Engineer: How does a nanobody grip a site where positively charged lysines and arginines lie among small nonpolar side chains? The target is a bacterial toxin 50 domain-containing protein.

Target sequence: MAPGFPEALSARQSADEAIEAVQAADKAPDTTDATRGFFTPKIEEGKQGKHIPGHNNFMPGKSEFTHPDPQHLVDNFAGTGQPANNVPRGQPGFKERVDFGQIIGNYVDPSTGEKLPTTKGIIHYSKAGVHIVPARP

Starting nanobody: EVQLLESGGGLVQPGGSLRLSCAASGRTLSNSEVAWFRQAPGKERELVSEIEDDGDTDYADSVKGRFTISRDNSKNTLYLQMNSLKPEDTAVYYCNAMVVVGYGDEFYWGQGTLVTVSS

Analyst: All structures and outcomes here are a model's predictions, plausible but unconfirmed by experiment. Numbering is sequential along each chain and follows no antibody scheme.

Engineer: The first trial puts tryptophan in place of Gly104 and methionine in place of Phe107, in the binder's CDR3. What happens?

Analyst: Gly104 grazes target Arg136, while Phe107 rests against target Ala84, Asn85 and Lys95. Predicted affinity is much lower than for the starting design, which remains the incumbent, the best so far. No reliable pose emerges, and either edit could be responsible.

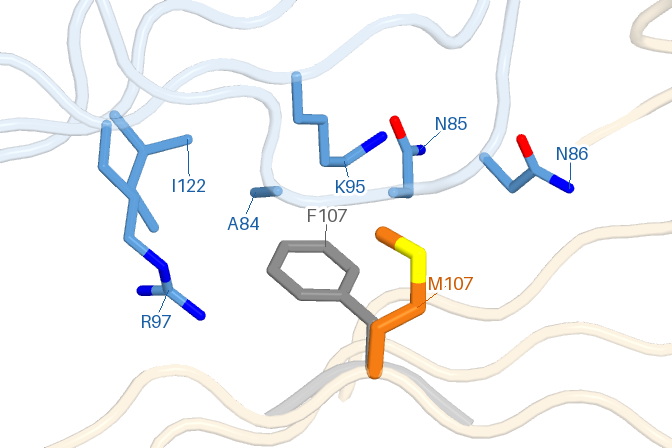
Methionine (orange) in place of binder Phe107 (gray), with target residues including Ala84, Asn85 and Lys95 in blue. The close-ups each come from a single predicted structure, whose polar contacts are dashed; a bond that most other predictions lack is treated as absent in the text.

Engineer: What about tyrosine in place of Asp53, in CDR2?

Analyst: Asp53 forms a salt bridge with target Lys62. The edit leaves predicted affinity far lower and the pose uncertain, probably because neutral tyrosine cannot replace that charge pairing.

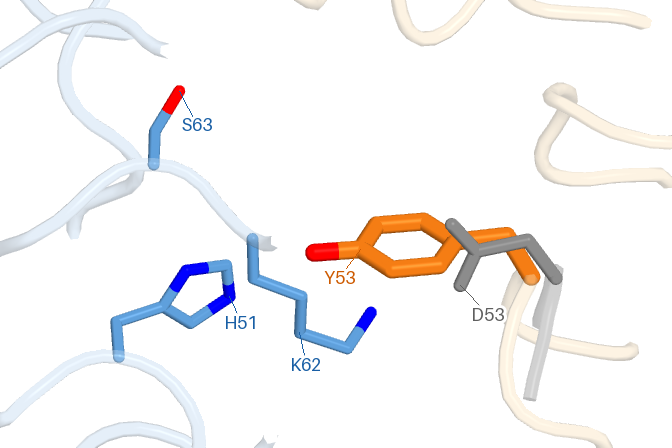
Tyrosine in place of Asp53, with target His51, Lys62 and Ser63.

Engineer: And tryptophan in place of Gly104 with threonine in place of Phe107?

Analyst: Again, the glycine borders target Arg136 and the ring meets Ala84, Asn85 and Lys95. Predicted affinity is much lower, without a dependable pose. Both pairings add bulk at 104 and remove the ring at 107, so the causes remain entangled.

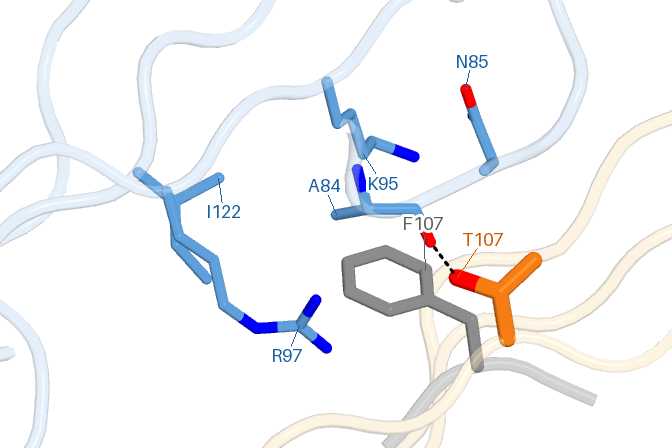
Threonine in place of Phe107, with target Ala84, Asn85 and Lys95.

Engineer: How does proline in place of Asp54 fare?

Analyst: This CDR2 aspartate pairs with target Lys50 and touches Met59 and Lys62. Predicted affinity comes out lower. The pose is unresolved, but lost charge or a constrained backbone could explain the drop.

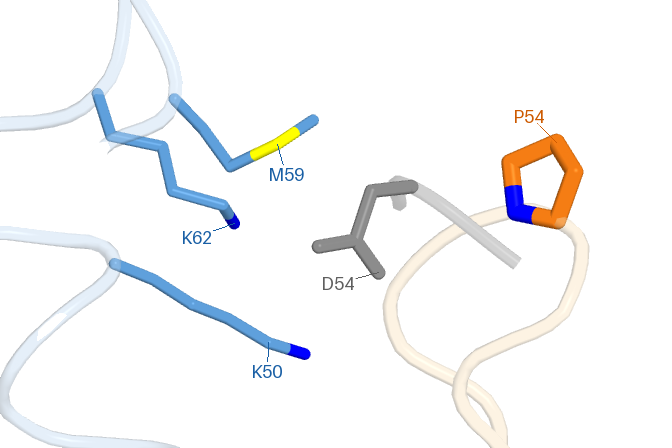
Proline in place of Asp54, with target Lys50, Met59 and Lys62.

Engineer: What about tyrosine in place of Glu33, in CDR1, with glutamate in place of Val100, in CDR3?

Analyst: Glu33 makes a salt bridge to target Lys95 and a hydrogen bond to His124; Val100 contacts target Tyr107 and Pro110. Predicted affinity is higher, and both edits enter the incumbent. Tyr33 lies against His124 and Glu100 against Tyr107, while binder Phe37 loses target Gly93. Ring packing against histidine may help, but neither edit is isolated.

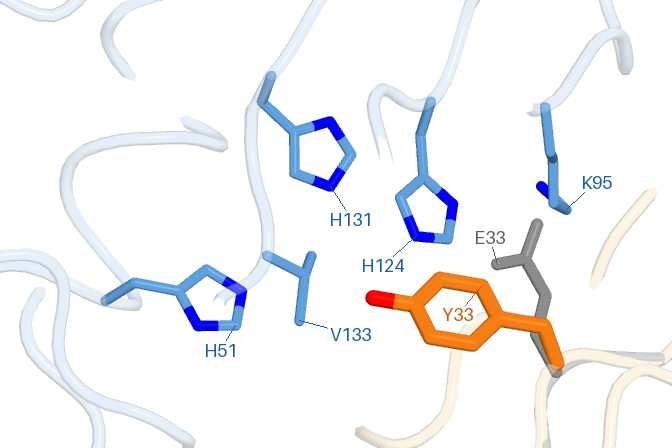
Tyrosine in place of Glu33, with target Lys95, His124 and His131.

Engineer: From there, glutamine in place of Asp54 and histidine in place of Phe107?

Analyst: Asp54 now bridges target Lys50 and Lys62, and Phe107 also reaches target Arg97. Together the edits give far lower predicted affinity and no trustworthy pose. Losing the charge, making the ring more polar, or both may be to blame.

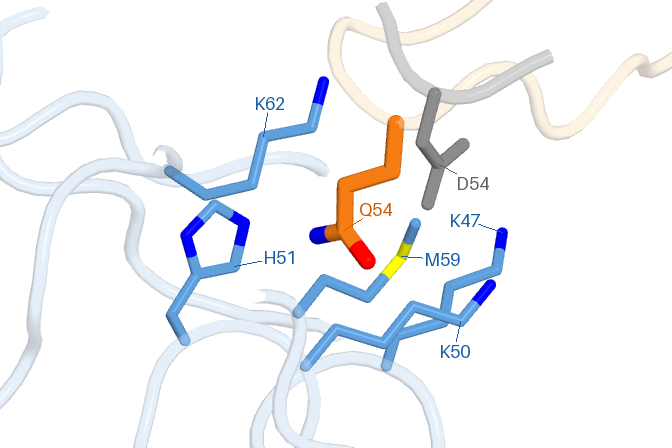
Glutamine in place of Asp54, with target Lys50, Met59 and Lys62.

Engineer: What does leucine in place of Tyr33 do?

Analyst: It removes the ring lying against target His124. Predicted affinity is lower. In a shifted pose, leucine only brushes target Lys95 and His124; binder Tyr103 gains target Arg136, while Phe107 loses Arg97. Leucine probably fills this space less well.

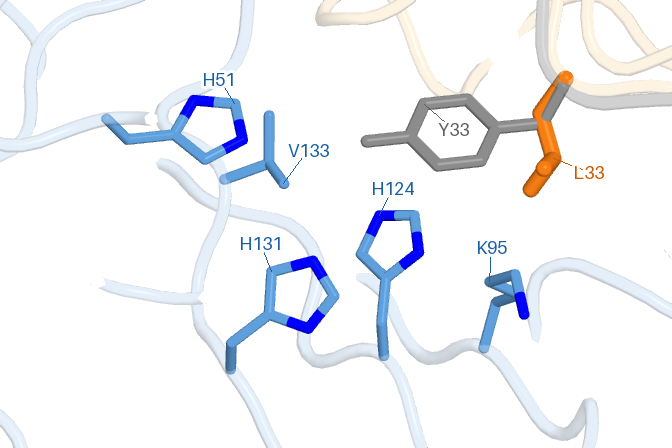
Leucine in place of Tyr33, with target Lys95 and His124.

Engineer: And arginine in place of Tyr33?

Analyst: The same His124 contact is involved. Here predicted affinity is much lower, with no convincing pose. A positive side chain may be repelled by target Lys95.

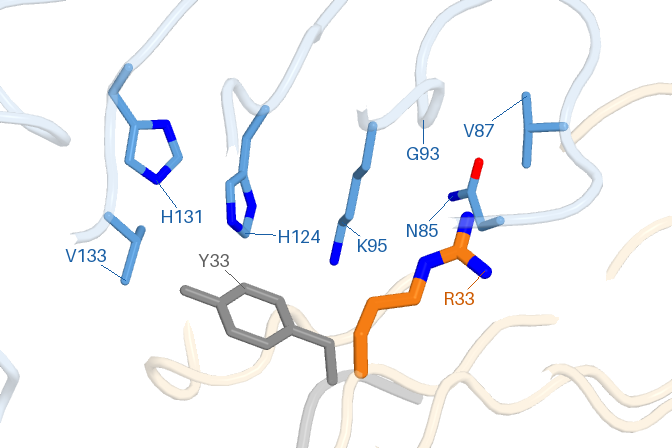
Arginine in place of Tyr33, with target Lys95, His124 and His131.

Engineer: What about histidine in place of Glu50, in CDR2, with proline in place of Phe107?

Analyst: Binder Glu50 pairs with target Lys95, which Phe107 touches along with Ala84, Asn85 and Arg97. Predicted affinity ends up far lower. The pose is unreliable; removing the acid and swapping a ring for rigid proline are both plausible causes.

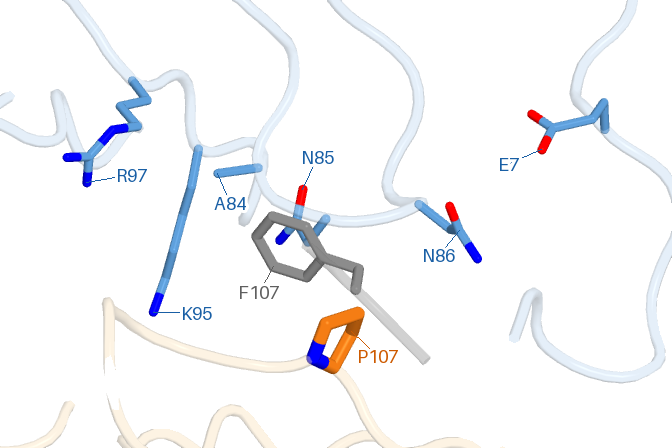
Proline in place of Phe107, with target Ala84, Asn85, Lys95 and Arg97.

Engineer: And tyrosine in place of Gly102, in CDR3?

Analyst: Gly102 hydrogen-bonds through its backbone to target Arg136. Predicted affinity is about the same, so the incumbent keeps glycine. The bond survives, presumably because it needs no particular side chain, though binder Phe107 loses target Arg97.

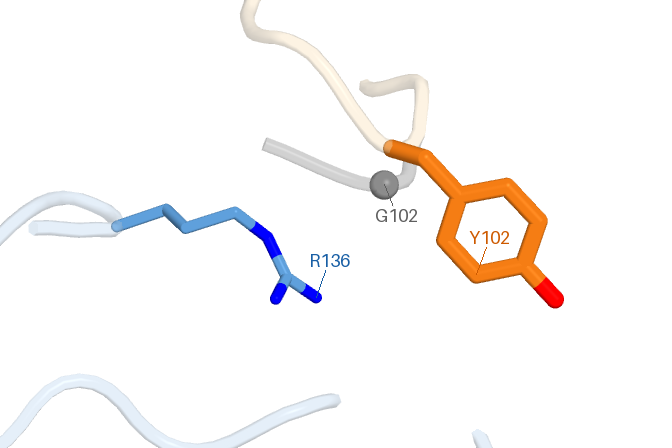
Tyrosine in place of Gly102, with target Arg136.

Engineer: How about methionine in place of Asn31, in CDR1?

Analyst: Asn31 has no persistent target contact in the incumbent. Predicted affinity is lower. Methionine makes none either, but the pose moves, separating binder Tyr33 from target His124 and binder Asp54 from target Lys62. The effect seems indirect, perhaps through loop shape.

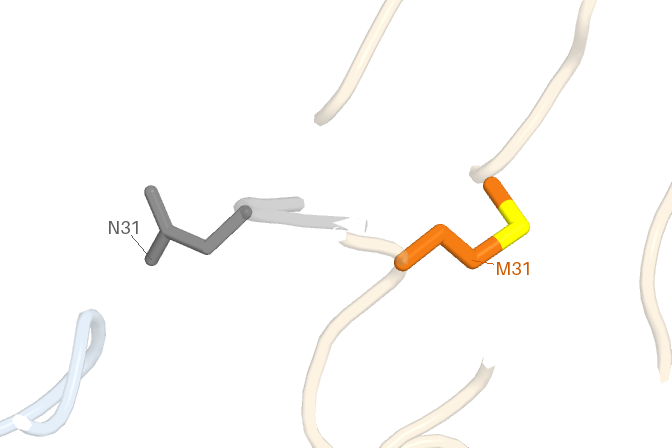
Methionine in place of Asn31, with no target residue close enough to draw.

Engineer: What follows from tryptophan in place of Asp54?

Analyst: The aspartate pairs with target Lys50 and Lys62 and touches Met59. Predicted affinity is much lower. Tryptophan contacts target Lys47, Lys50, His51, Met59 and His131, but the binder shifts and CDR3 loses contacts with His124, Arg136 and Arg97. Broader packing apparently cannot repay those losses and the missing salt bridges.

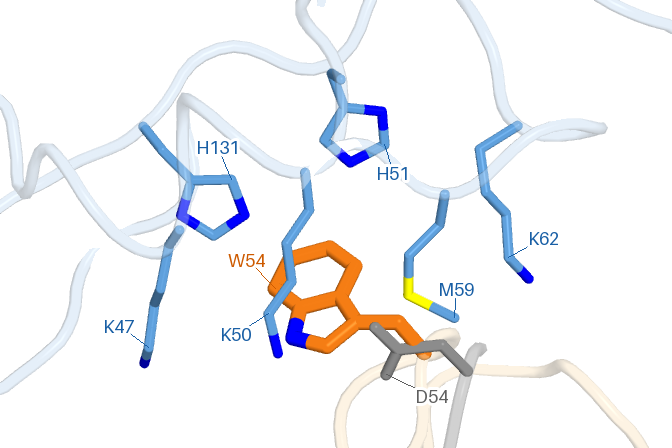
Tryptophan in place of Asp54, with target Lys47, Lys50, His51 and Met59.

Engineer: And phenylalanine in place of Met98, in CDR3?

Analyst: Met98 sits against target Lys95 and His124. Predicted affinity is much higher, making this the incumbent. Phe98 keeps both contacts and adds target Ala84 and Ile122. As the pose adjusts, binder Glu100 gains a salt bridge to target Arg97 and a hydrogen bond to the Arg136 backbone. Binder Asp105 trades its backbone bond to Arg97 and its Ile122 contact for Ala84, and Phe107 leaves Lys95. The ring likely fills this partly nonpolar patch better than flexible methionine.

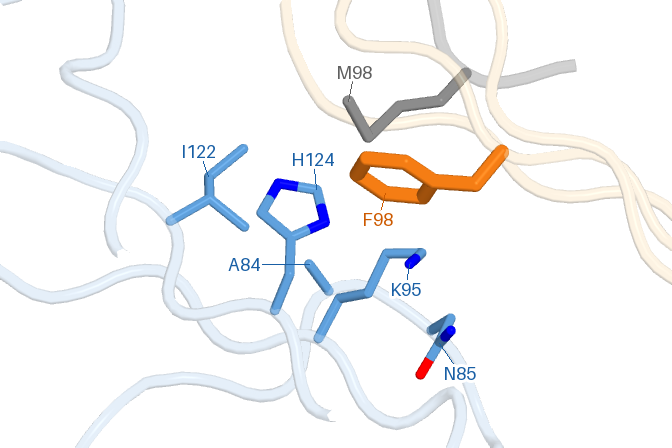
Phenylalanine in place of Met98, with target Ala84, Lys95, Ile122 and His124.

Engineer: On this incumbent, what does tryptophan in place of Asp54 do?

Analyst: Asp54 still bridges target Lys50 and Lys62. Once more, predicted affinity is far lower. Tryptophan meets target Gly61 and Lys62 in a shifted pose. Binder Glu52 and Asp56 lose salt bridges to target Lys50 and Lys47 respectively, and binder Trp109 loses its hydrogen bond to target Asn86. Every replacement tried at 54 removes the charge, suggesting that it matters.

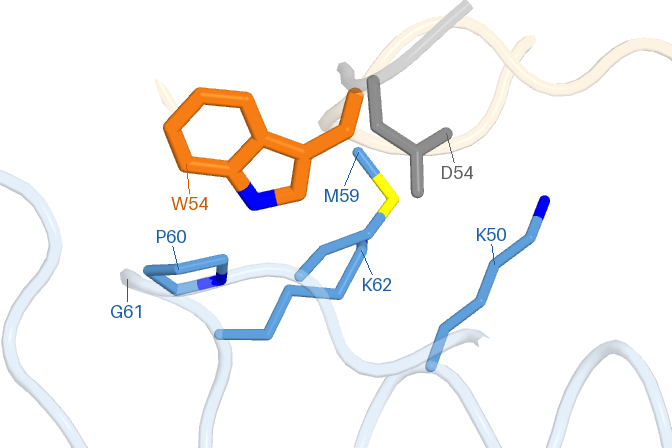
Tryptophan in place of Asp54, with target Lys50, Gly61 and Lys62.

Engineer: What about leucine in place of Val34, in CDR1?

Analyst: Val34 makes no lasting target contact. With leucine, predicted affinity is higher, and the edit is kept. Leu34 makes none either, though binder Tyr103 now rests against target Arg136. The contacts do not clearly explain the gain; internal packing may contribute.

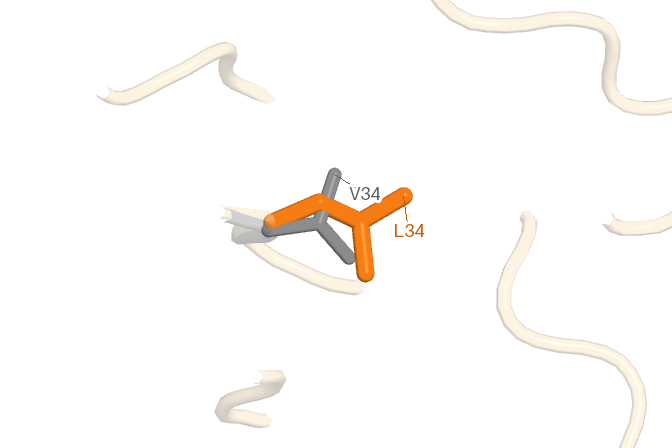
Leucine in place of Val34, with no target residue close enough to draw.

Engineer: And glycine in place of Tyr103, in CDR3?

Analyst: That removes the ring touching target Arg136. Predicted affinity is essentially unchanged, and the incumbent stands. Glycine scarcely reaches Arg136, suggesting that the ring's contact contributes little.

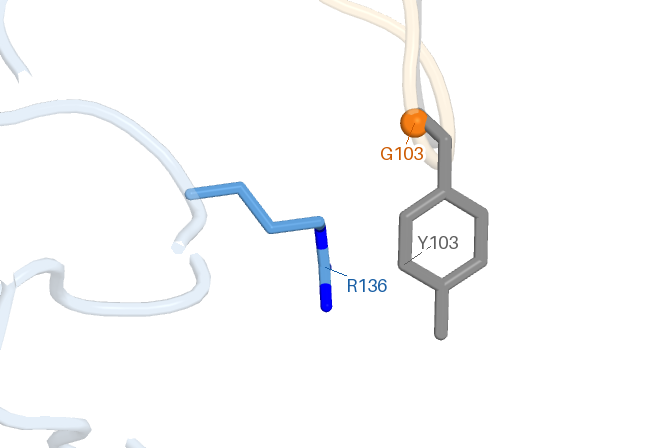
Glycine in place of Tyr103, with target Arg136.

Engineer: Which design is best overall?

Analyst: The one carrying Tyr33, Leu34, Phe98 and Glu100. Its predicted affinity is much higher than the starting design's, and its interface is modelled with confidence.

Final sequence: EVQLLESGGGLVQPGGSLRLSCAASGRTLSNSYLAWFRQAPGKERELVSEIEDDGDTDYADSVKGRFTISRDNSKNTLYLQMNSLKPEDTAVYYCNAFVEVGYGDEFYWGQGTLVTVSS

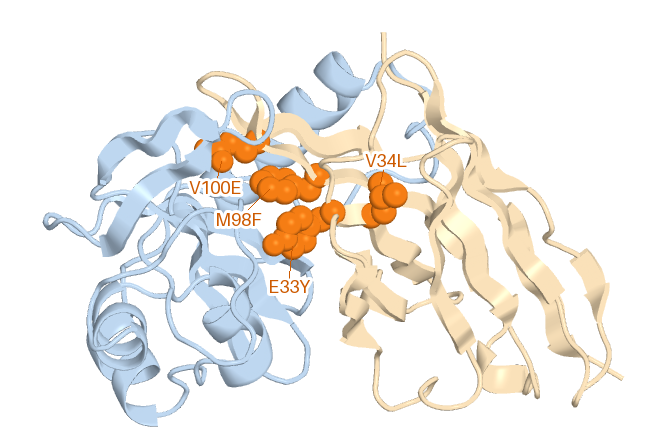
The final complex, with the target pale blue, the binder pale orange and side chains that differ from the start as orange spheres.

Engineer: What does this target want from a binder?

Analyst: The predictions favor an acidic CDR2: Glu52, Asp53, Asp54 and Asp56 facing target Lys47, Lys50 and Lys62, with Glu50 pairing with target Lys95. They also favor aromatic rings at binder positions 33 and 98, against target Lys95 and His124, and leucine at 34, away from direct contact. Binder Glu100 and Asp105 pair with target Arg97, though their separate worth is untested.

Binder Phe107 ends up against target Ala15, Ala18, Asn85 and Asn86. Keeping it looks prudent, although it is only ever replaced alongside another edit. Positions 102 and 103 appear more tolerant.

The predictions argue against removing the acids at 53 and 54, putting leucine or arginine at 33, or putting methionine at 31, where even a residue without steady contact can unsettle the modelled interface.